Researcher: The target is a gamma-glutamylcyclotransferase AIG2-like domain-containing protein from Eubacteriales.

Target sequence: MKNKQLYIAYGSNINLEQMAYRCPHSKVVGTSEIKDYELEFRGVATIVPNKGARVPVLIWELDERDLPTLNKYEGYPSFYRQEKMTFEMDGKTYEGMAYLMNRGTISPPSQQYYNTILQGYRENGLDEKYLQTALENSQQLEYYVNDEFDEDFDEDYDLDDDMQMKF

Starting minibinder: MDRLTLEELYSMIEDVPEEEAEKIIELFKEASDDDQDKLMVILLSYFRGDLDYYNSELKKLIEEYKRKREN

Modelled complex:
Amino acid sequence: MKNKQLYIAYGSNINLEQMAYRCPHSKVVGTSEIKDYELEFRGVATIVPNKGARVPVLIWELDERDLPTLNKYEGYPSFYRQEKMTFEMDGKTYEGMAYLMNRGTISPPSQQYYNTILQGYRENGLDEKYLQTALENSQQLEYYVNDEFDEDFDEDYDLDDDMQMKF
Amino acid sequence: MDRLTLEELYSMIEDVPEEEAEKIIELFKEASDDDQDKLMVILLSYFRGDLDYYNSELKKLIEEYKRKREN
């Protein structure tokens, strides 16, 4: 038990079929929540600090044979970094590893990627409102779409507000 | 935090067919910082099983830069 790494999944690795393919030697050990973080889509999922928020998660006992494969597919360390985080399960506090994106901007996921995560939520009894909120946030961007120019956001040209249509 | 290196890219695409991998490498070398980030989302979508998104978005981005080279 002490020699096995607990892996905290909040995105597509909540989907049991997906993880069976990627990490065939690892197994689910429970569900939990990460406090003071929120789920955010940047095309693919990450979590970001947000005091008072929480993220539903699935906890994996990650087999050491699966870690190198998982690291490669996450683009670790350049695209996703590893963070140690605590969570409560069955009244006890544990430490696990999660992948967090290093950079990127909020943007909607593809429908298939979202549905893969949604299936994982349903399979594991996670509260779907957290997933729906992250999706809605990713679709409500209020930025100018500047395909050809880099404009200052302090400008008073609000009459050209069609930028949320591109996500 | 440092952007993705060529060595890291090679590791991510080692299972991609050689012809397609060559196009991804060419794209990465020419791409703006924003399009490099977009390419990484596309590649992660591949590993997450979103093959329709991967194929569609990768083709669009490759064709965009192919036209730029030919002009």

Modeller: All the structures and binding outcomes here are computational predictions, and none has been measured.

Researcher: The first trial is V41->A in the binder's third helix, where valine rests against the target's G43. What happens?

Modeller: The variant is inferior by the score, so the starting design remains the reference for comparison. No reliable bound arrangement emerges. Alanine may be too small to fill the space beside the target's glycine, which has no side chain.

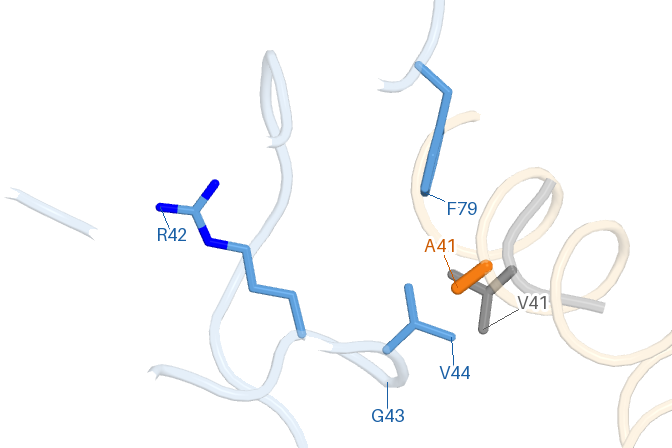
Binder V41->A near target R42, G43, V44 and F79, with the old side chain gray, the new one orange and target residues blue. These views use one predicted model apiece and draw its polar contacts as dashes; the text follows the consensus of the predictions, so the two can differ.

Researcher: What about E64->K, in the binder's fourth helix, where glutamate has no stable contact with the target?

Modeller: The modelled interface improves, and this becomes the reference. Lysine also finds no lasting partner, while binder M12 leaves target G75 and binder R48 loses a backbone hydrogen bond to target Q18. These contacts do not explain the gain.

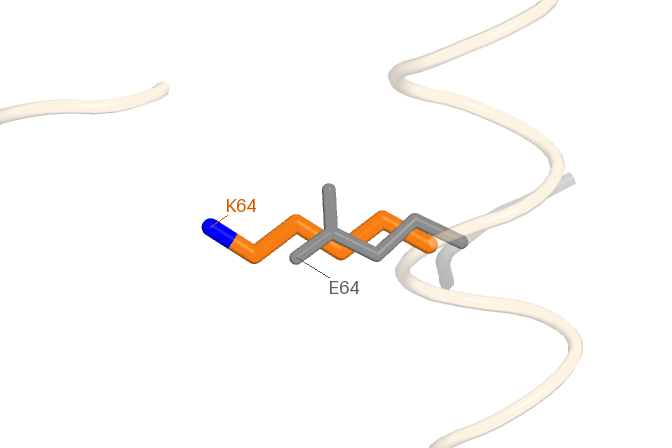
Binder E64->K, with the old binder laid onto the new pose and no target residue near enough to draw.

Researcher: Binder R48, in the third helix, forms a salt bridge with target E74, touches Y113 and lies near the similarly charged R22. How does R48->Y fare?

Modeller: It is computed to be unfavorable, so arginine stays. Tyrosine hydrogen-bonds to target S12 and lies against Q18 and Y113, but the salt bridge disappears and binder L44 loses target Y80. The neutral ring probably cannot make up for the missing charge pair.

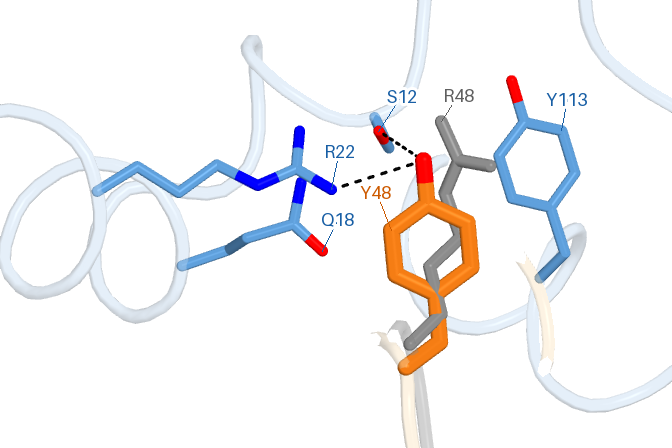
Binder R48->Y near target S12, Q18, R22 and Y113, with the old binder laid onto the new pose.

Researcher: In the binder loop just beyond, D50 hydrogen-bonds to target S110 and sits against Q112. What does D50->Q do?

Modeller: The modelled interface deteriorates, and the reference stands. Glutamine trades those contacts for one with target Y113, and binder D37 loses its salt bridge to target R103. A short carboxylate may be better placed to accept the serine's hydrogen bond than a longer amide.

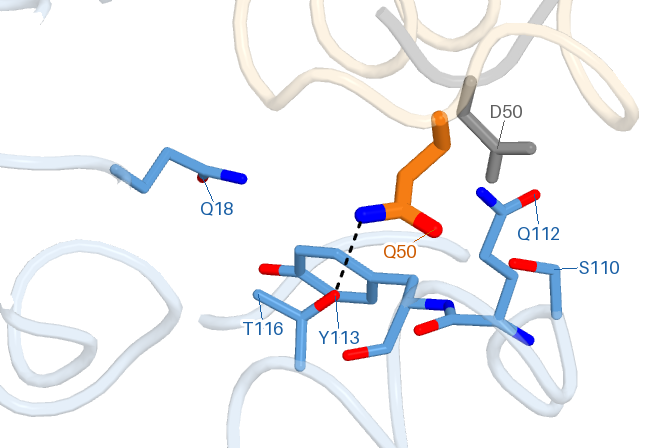
Binder D50->Q with target Q18, S110, Q112, Y113 and T116.

Researcher: The next trial combines D2->E, M40->F and D50->N. Binder D2, in the opening loop, grazes target S78 and R103; binder M40, in the third helix, meets target F79; and binder D50 contacts target S110 and Q112. What is the result?

Modeller: The combination is far inferior by the score and is dropped. The binder cannot be placed with confidence. Crowding by the rigid phenylalanine or loss of the aspartate's charge at position 50 could contribute, but no single substitution can be blamed.

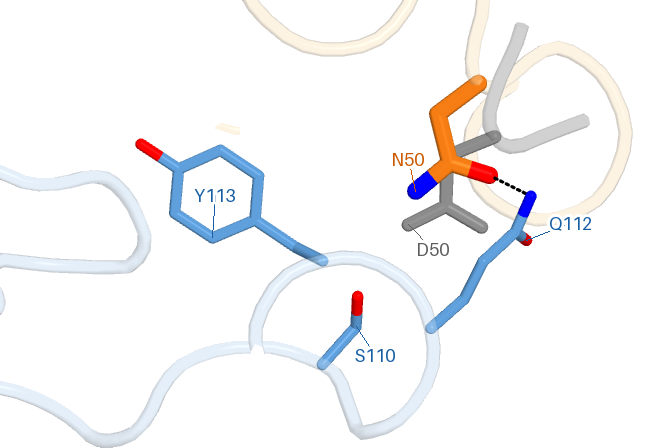
Binder D50->N with target S110, Q112 and Y113.

Researcher: And R48->L, replacing the binder arginine that pairs with target E74 and touches Y113?

Modeller: That is inferior by the score, and R48 is retained. Leucine nestles against target V44 and Y113. Binder M40 gains target R103 and binder L44 gains target V44, while binder D37 loses its salt bridge. As with tyrosine, new packing seems a poor exchange for a positive charge facing target E74.

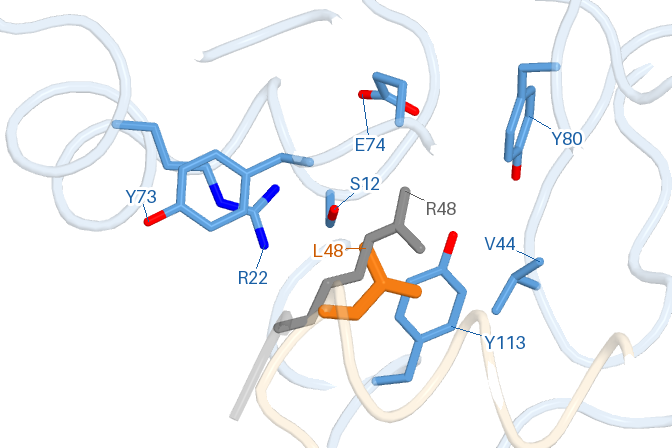
Binder R48->L among target S12, R22, V44, Y73, E74, Y80 and Y113.

Researcher: Y53, in the binder's fourth helix, leans on target S110. How does Y53->L compare?

Modeller: The substitution is computed to be unfavorable and is not kept. Leucine has no persistent target contact, and binder D37 stops packing against target R103. The longer aromatic side chain probably spans a gap that leucine cannot.

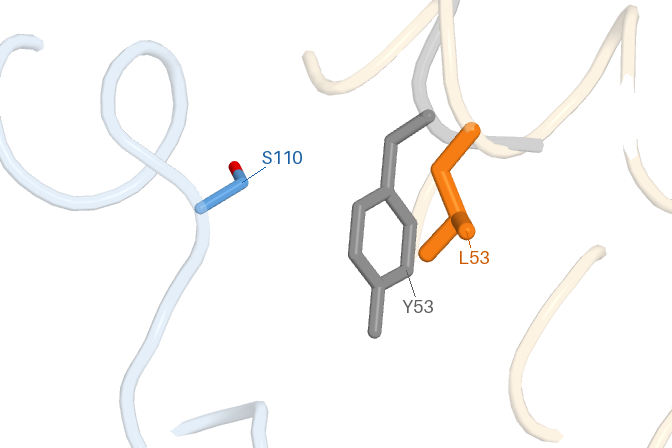
Binder Y53->L with target S110.

Researcher: In the reference, binder V41 touches both G43 and F79 of the target. What follows from V41->N?

Modeller: The modelled interface deteriorates sharply, so valine stays. There is no dependable pose to inspect. Asparagine is close to valine in size, so a plausible cost is burying a polar amide without hydrogen-bond partners.

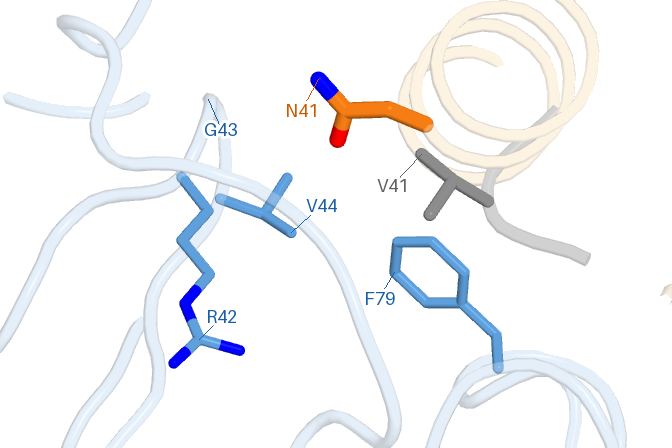
Binder V41->N with target R42, G43, V44 and F79.

Researcher: L4, in the binder's opening loop, lies against target S78. What about L4->Y?

Modeller: This variant is far superior by the score and becomes the reference. Tyrosine rests along target R103 and hydrogen-bonds to its backbone. Binder E8 gains a salt bridge to that arginine, and its hydrogen bond to target S78 gives way to packing. Binder S11 now hydrogen-bonds to that serine, and binder R3 no longer holds its positive charge near target R103. The gain may reflect this whole rearrangement.

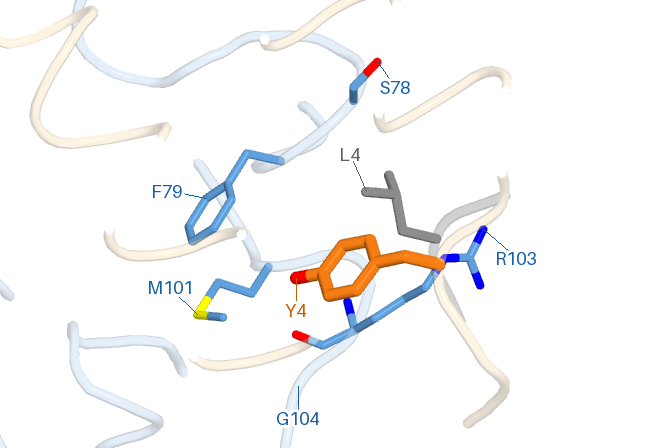
Binder L4->Y near target S78, F79, M101, R103 and G104, with the old binder laid onto the new pose.

Researcher: F47, in the binder's third helix, contacts target K72 and G75. How does F47->I turn out?

Modeller: It is computed to be favorable, and I47 joins the reference. Isoleucine keeps target K72 and gives up G75. A smaller side chain might fit more comfortably, though the contacts offer no clear reason.

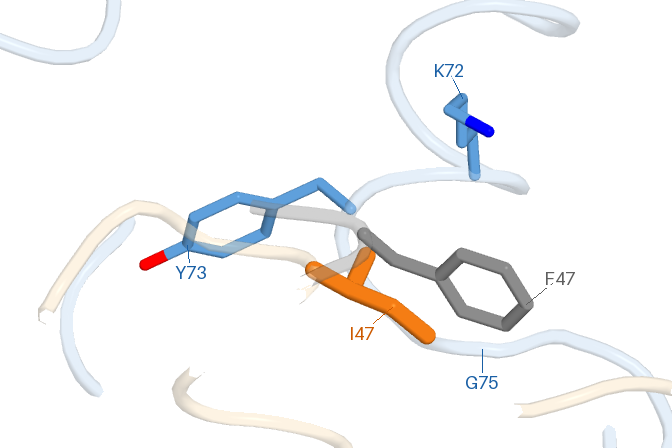
Binder F47->I with target K72, Y73 and G75.

Researcher: E8, in the binder's first helix, touches target S78 and forms a salt bridge with R103. What does E8->L give?

Modeller: A large deterioration of the modelled interface, so the reference holds. Leucine still meets target S78, but the salt bridge goes, as does the hydrogen bond from binder S11. This polar patch appears to prefer an acidic side chain to a hydrocarbon.

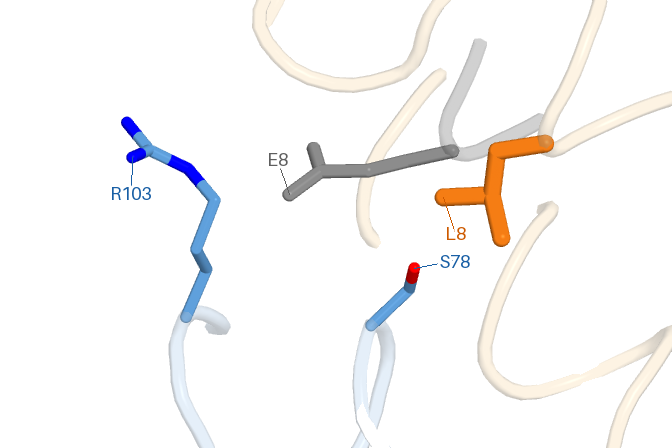
Binder E8->L with target S78 and R103.

Researcher: Now take E8->D, D33->E and D34->R together. Binder E8 has those same contacts. In the binder's third helix, D33 has no regular partner, and D34 hydrogen-bonds to target T105. What is predicted?

Modeller: The modelled interface improves, and all three enter the reference. The binder shifts its position. Its D8 hydrogen-bonds to target S78, its E33 forms a salt bridge with target R103, and its R34 only brushes target T105, V145 and F149. Binder M1 gains contacts with target N102 and R103, and binder D37 packs against that arginine again. Binder E33 may take over the charge pairing given up at position 8, but the individual effects cannot be separated.

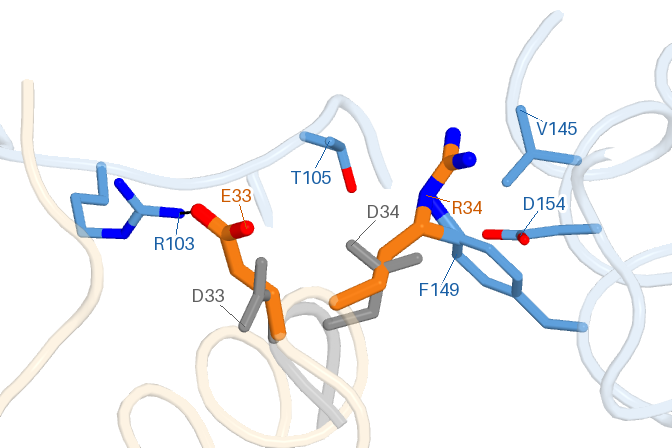
Binder D34->R and D33->E with target R103, T105, V145, F149 and D154.

Researcher: With binder V41 still against target G43 and F79, how does V41->W do?

Modeller: By the score it is far inferior, and it is set aside. Tryptophan keeps both partners and adds target V44, while binder D50 loses its hydrogen bond to target S110. The bulky ring probably exceeds the available room and disturbs the surrounding fit.

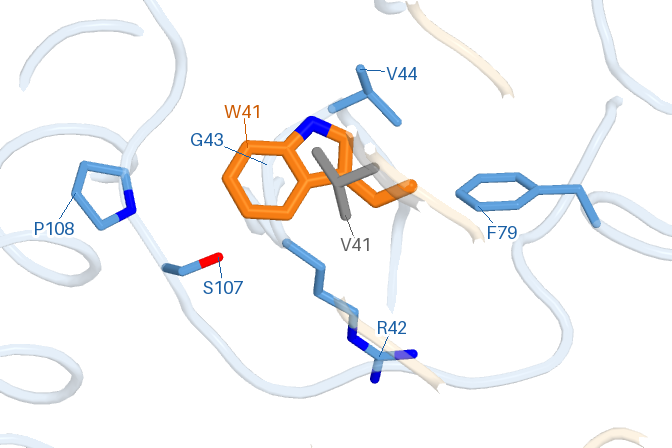
Binder V41->W with target R42, G43, V44, F79, S107 and P108.

Researcher: K23, in the binder's second helix, makes no sustained target contact. What is the effect of K23->E?

Modeller: The score is essentially unchanged, and the reference keeps lysine. Glutamate does not engage the target either, although binder M1 loses its packing with target N102 and R103. Position 23 is probably too distant for its charge to matter much.

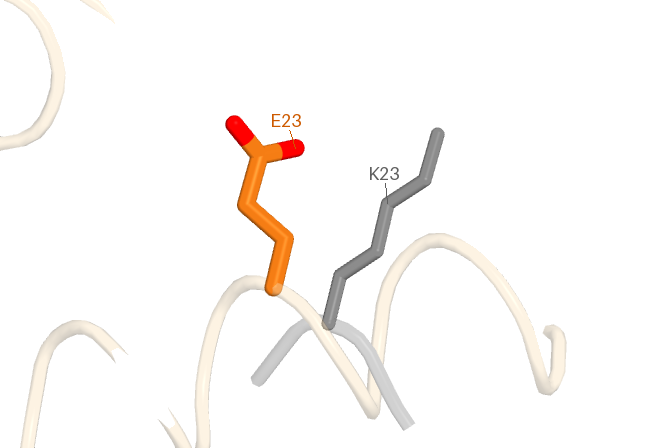
Binder K23->E, with no target residue near enough to draw.

Researcher: K68, in the binder's fourth helix, forms a salt bridge with target D152. What about K68->L?

Modeller: It is computed to be about neutral and is not carried forward. Leucine loses the bridge and finds no stable replacement. A charge pair near the end of the binder may contribute little if it is flexible and exposed to water.

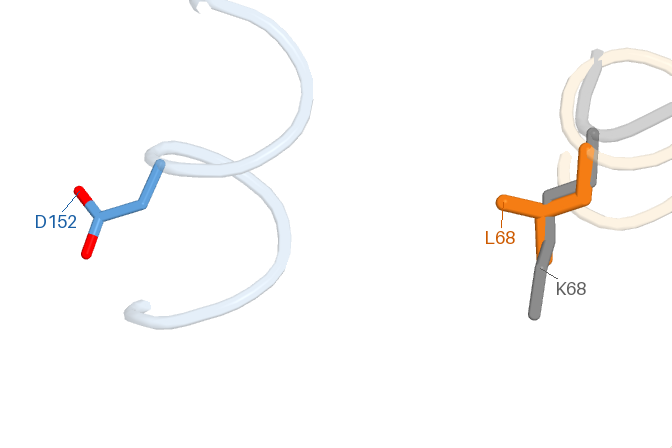
Binder K68->L with target D152.

Researcher: Consider Y4->F, R48->K and D50->V in one trial. Binder Y4 rests on target R103, binder R48 pairs with target E74 and hydrogen-bonds to the backbone of Y73, and binder D50 hydrogen-bonds to target S110. How does it compare?

Modeller: The set is computed to be strongly unfavorable, leaving the reference intact. No trustworthy bound structure results. Phenylalanine lacks the hydroxyl, lysine lacks arginine's branched hydrogen-bonding group, and valine lacks the carboxylate. Any of these losses could matter, and this trial does not distinguish them.

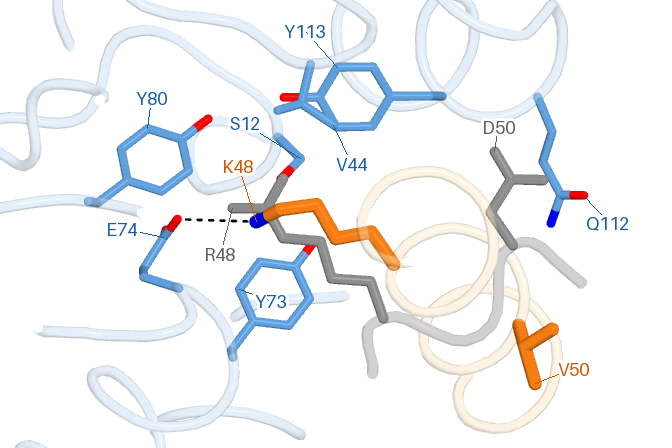
Binder R48->K and D50->V with target S12, V44, Y73, E74, Y80, Q112 and Y113.

Researcher: What does K68->Y do, at the binder lysine paired with target D152?

Modeller: The modelled interface is about as good as before, and K68 stays. Tyrosine forms no consistent target contact. Together with the leucine variant, this suggests the salt bridge is dispensable.

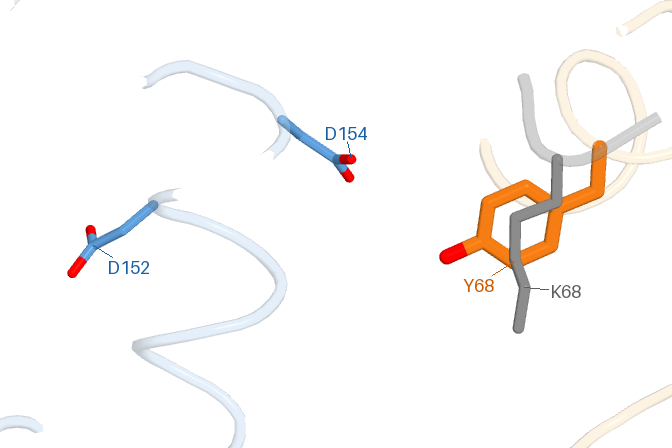
Binder K68->Y with target D152 and D154.

Researcher: And V41->L, at the binder valine touching target G43 and F79?

Modeller: The two are roughly level by the score, so the reference keeps valine. Leucine meets target V44 and F79. Binder M12 gains target G75 and binder I47 regains target K72, whereas binder D37 loses target G104 and binder D50 and Y53 lose target S110. These changes may balance. Set beside alanine, asparagine and tryptophan, leucine points to a preference for medium-sized aliphatic side chains.

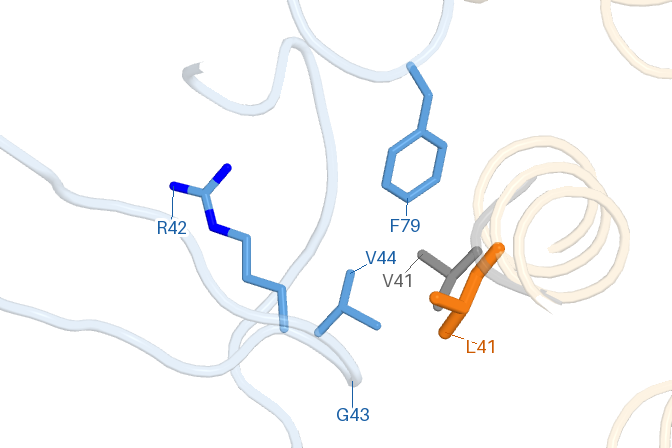
Binder V41->L with target R42, G43, V44 and F79.

Researcher: Which design is best overall?

Modeller: The one carrying L4->Y, E8->D, D33->E, D34->R, F47->I and E64->K. It is far superior to the start by the score, and its interface is predicted with confidence.

Final sequence: MDRYTLEDLYSMIEDVPEEEAEKIIELFKEASERDQDKLMVILLSYIRGDLDYYNSELKKLIEKYKRKREN

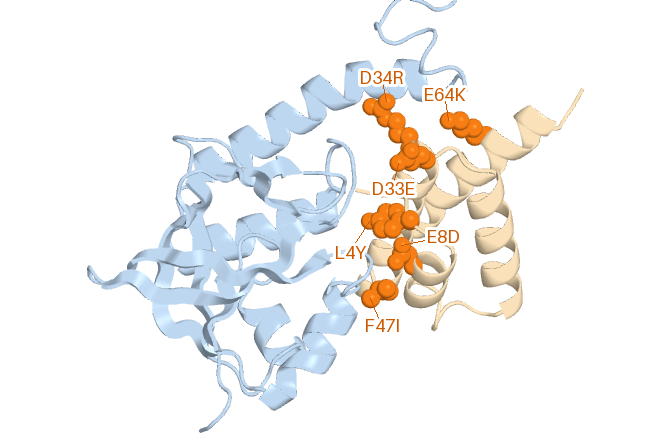
The whole final complex, with the target pale blue, the binder pale orange and side chains that differ from the start as orange spheres.

Researcher: What does this target want from a binder?

Modeller: The predictions favor a nonpolar center on the binder's third helix, where M40, V41 and L44 cover target F79 and the nearby G43, V44 and Y80. Binder position 41 suits valine or leucine, while tiny, polar or very bulky replacements fare worse. At binder position 47, isoleucine is preferred to phenylalanine.

Around that center, they favor matched polar groups. Target R103 is met by a tyrosine at binder position 4 and acids at 33 and 37, although E33 is assessed only in combination. Target S78 takes hydrogen bonds from binder D8 and S11. Arginine at binder position 48 suits target E74, and binder D50 and Y53 suit target S110.

The predictions argue against exchanging the binder's charges at 8, 48 or 50 for neutral side chains, even when new packing appears, or shortening Y53 to leucine. Binder positions 23 and 68 appear tolerant of change.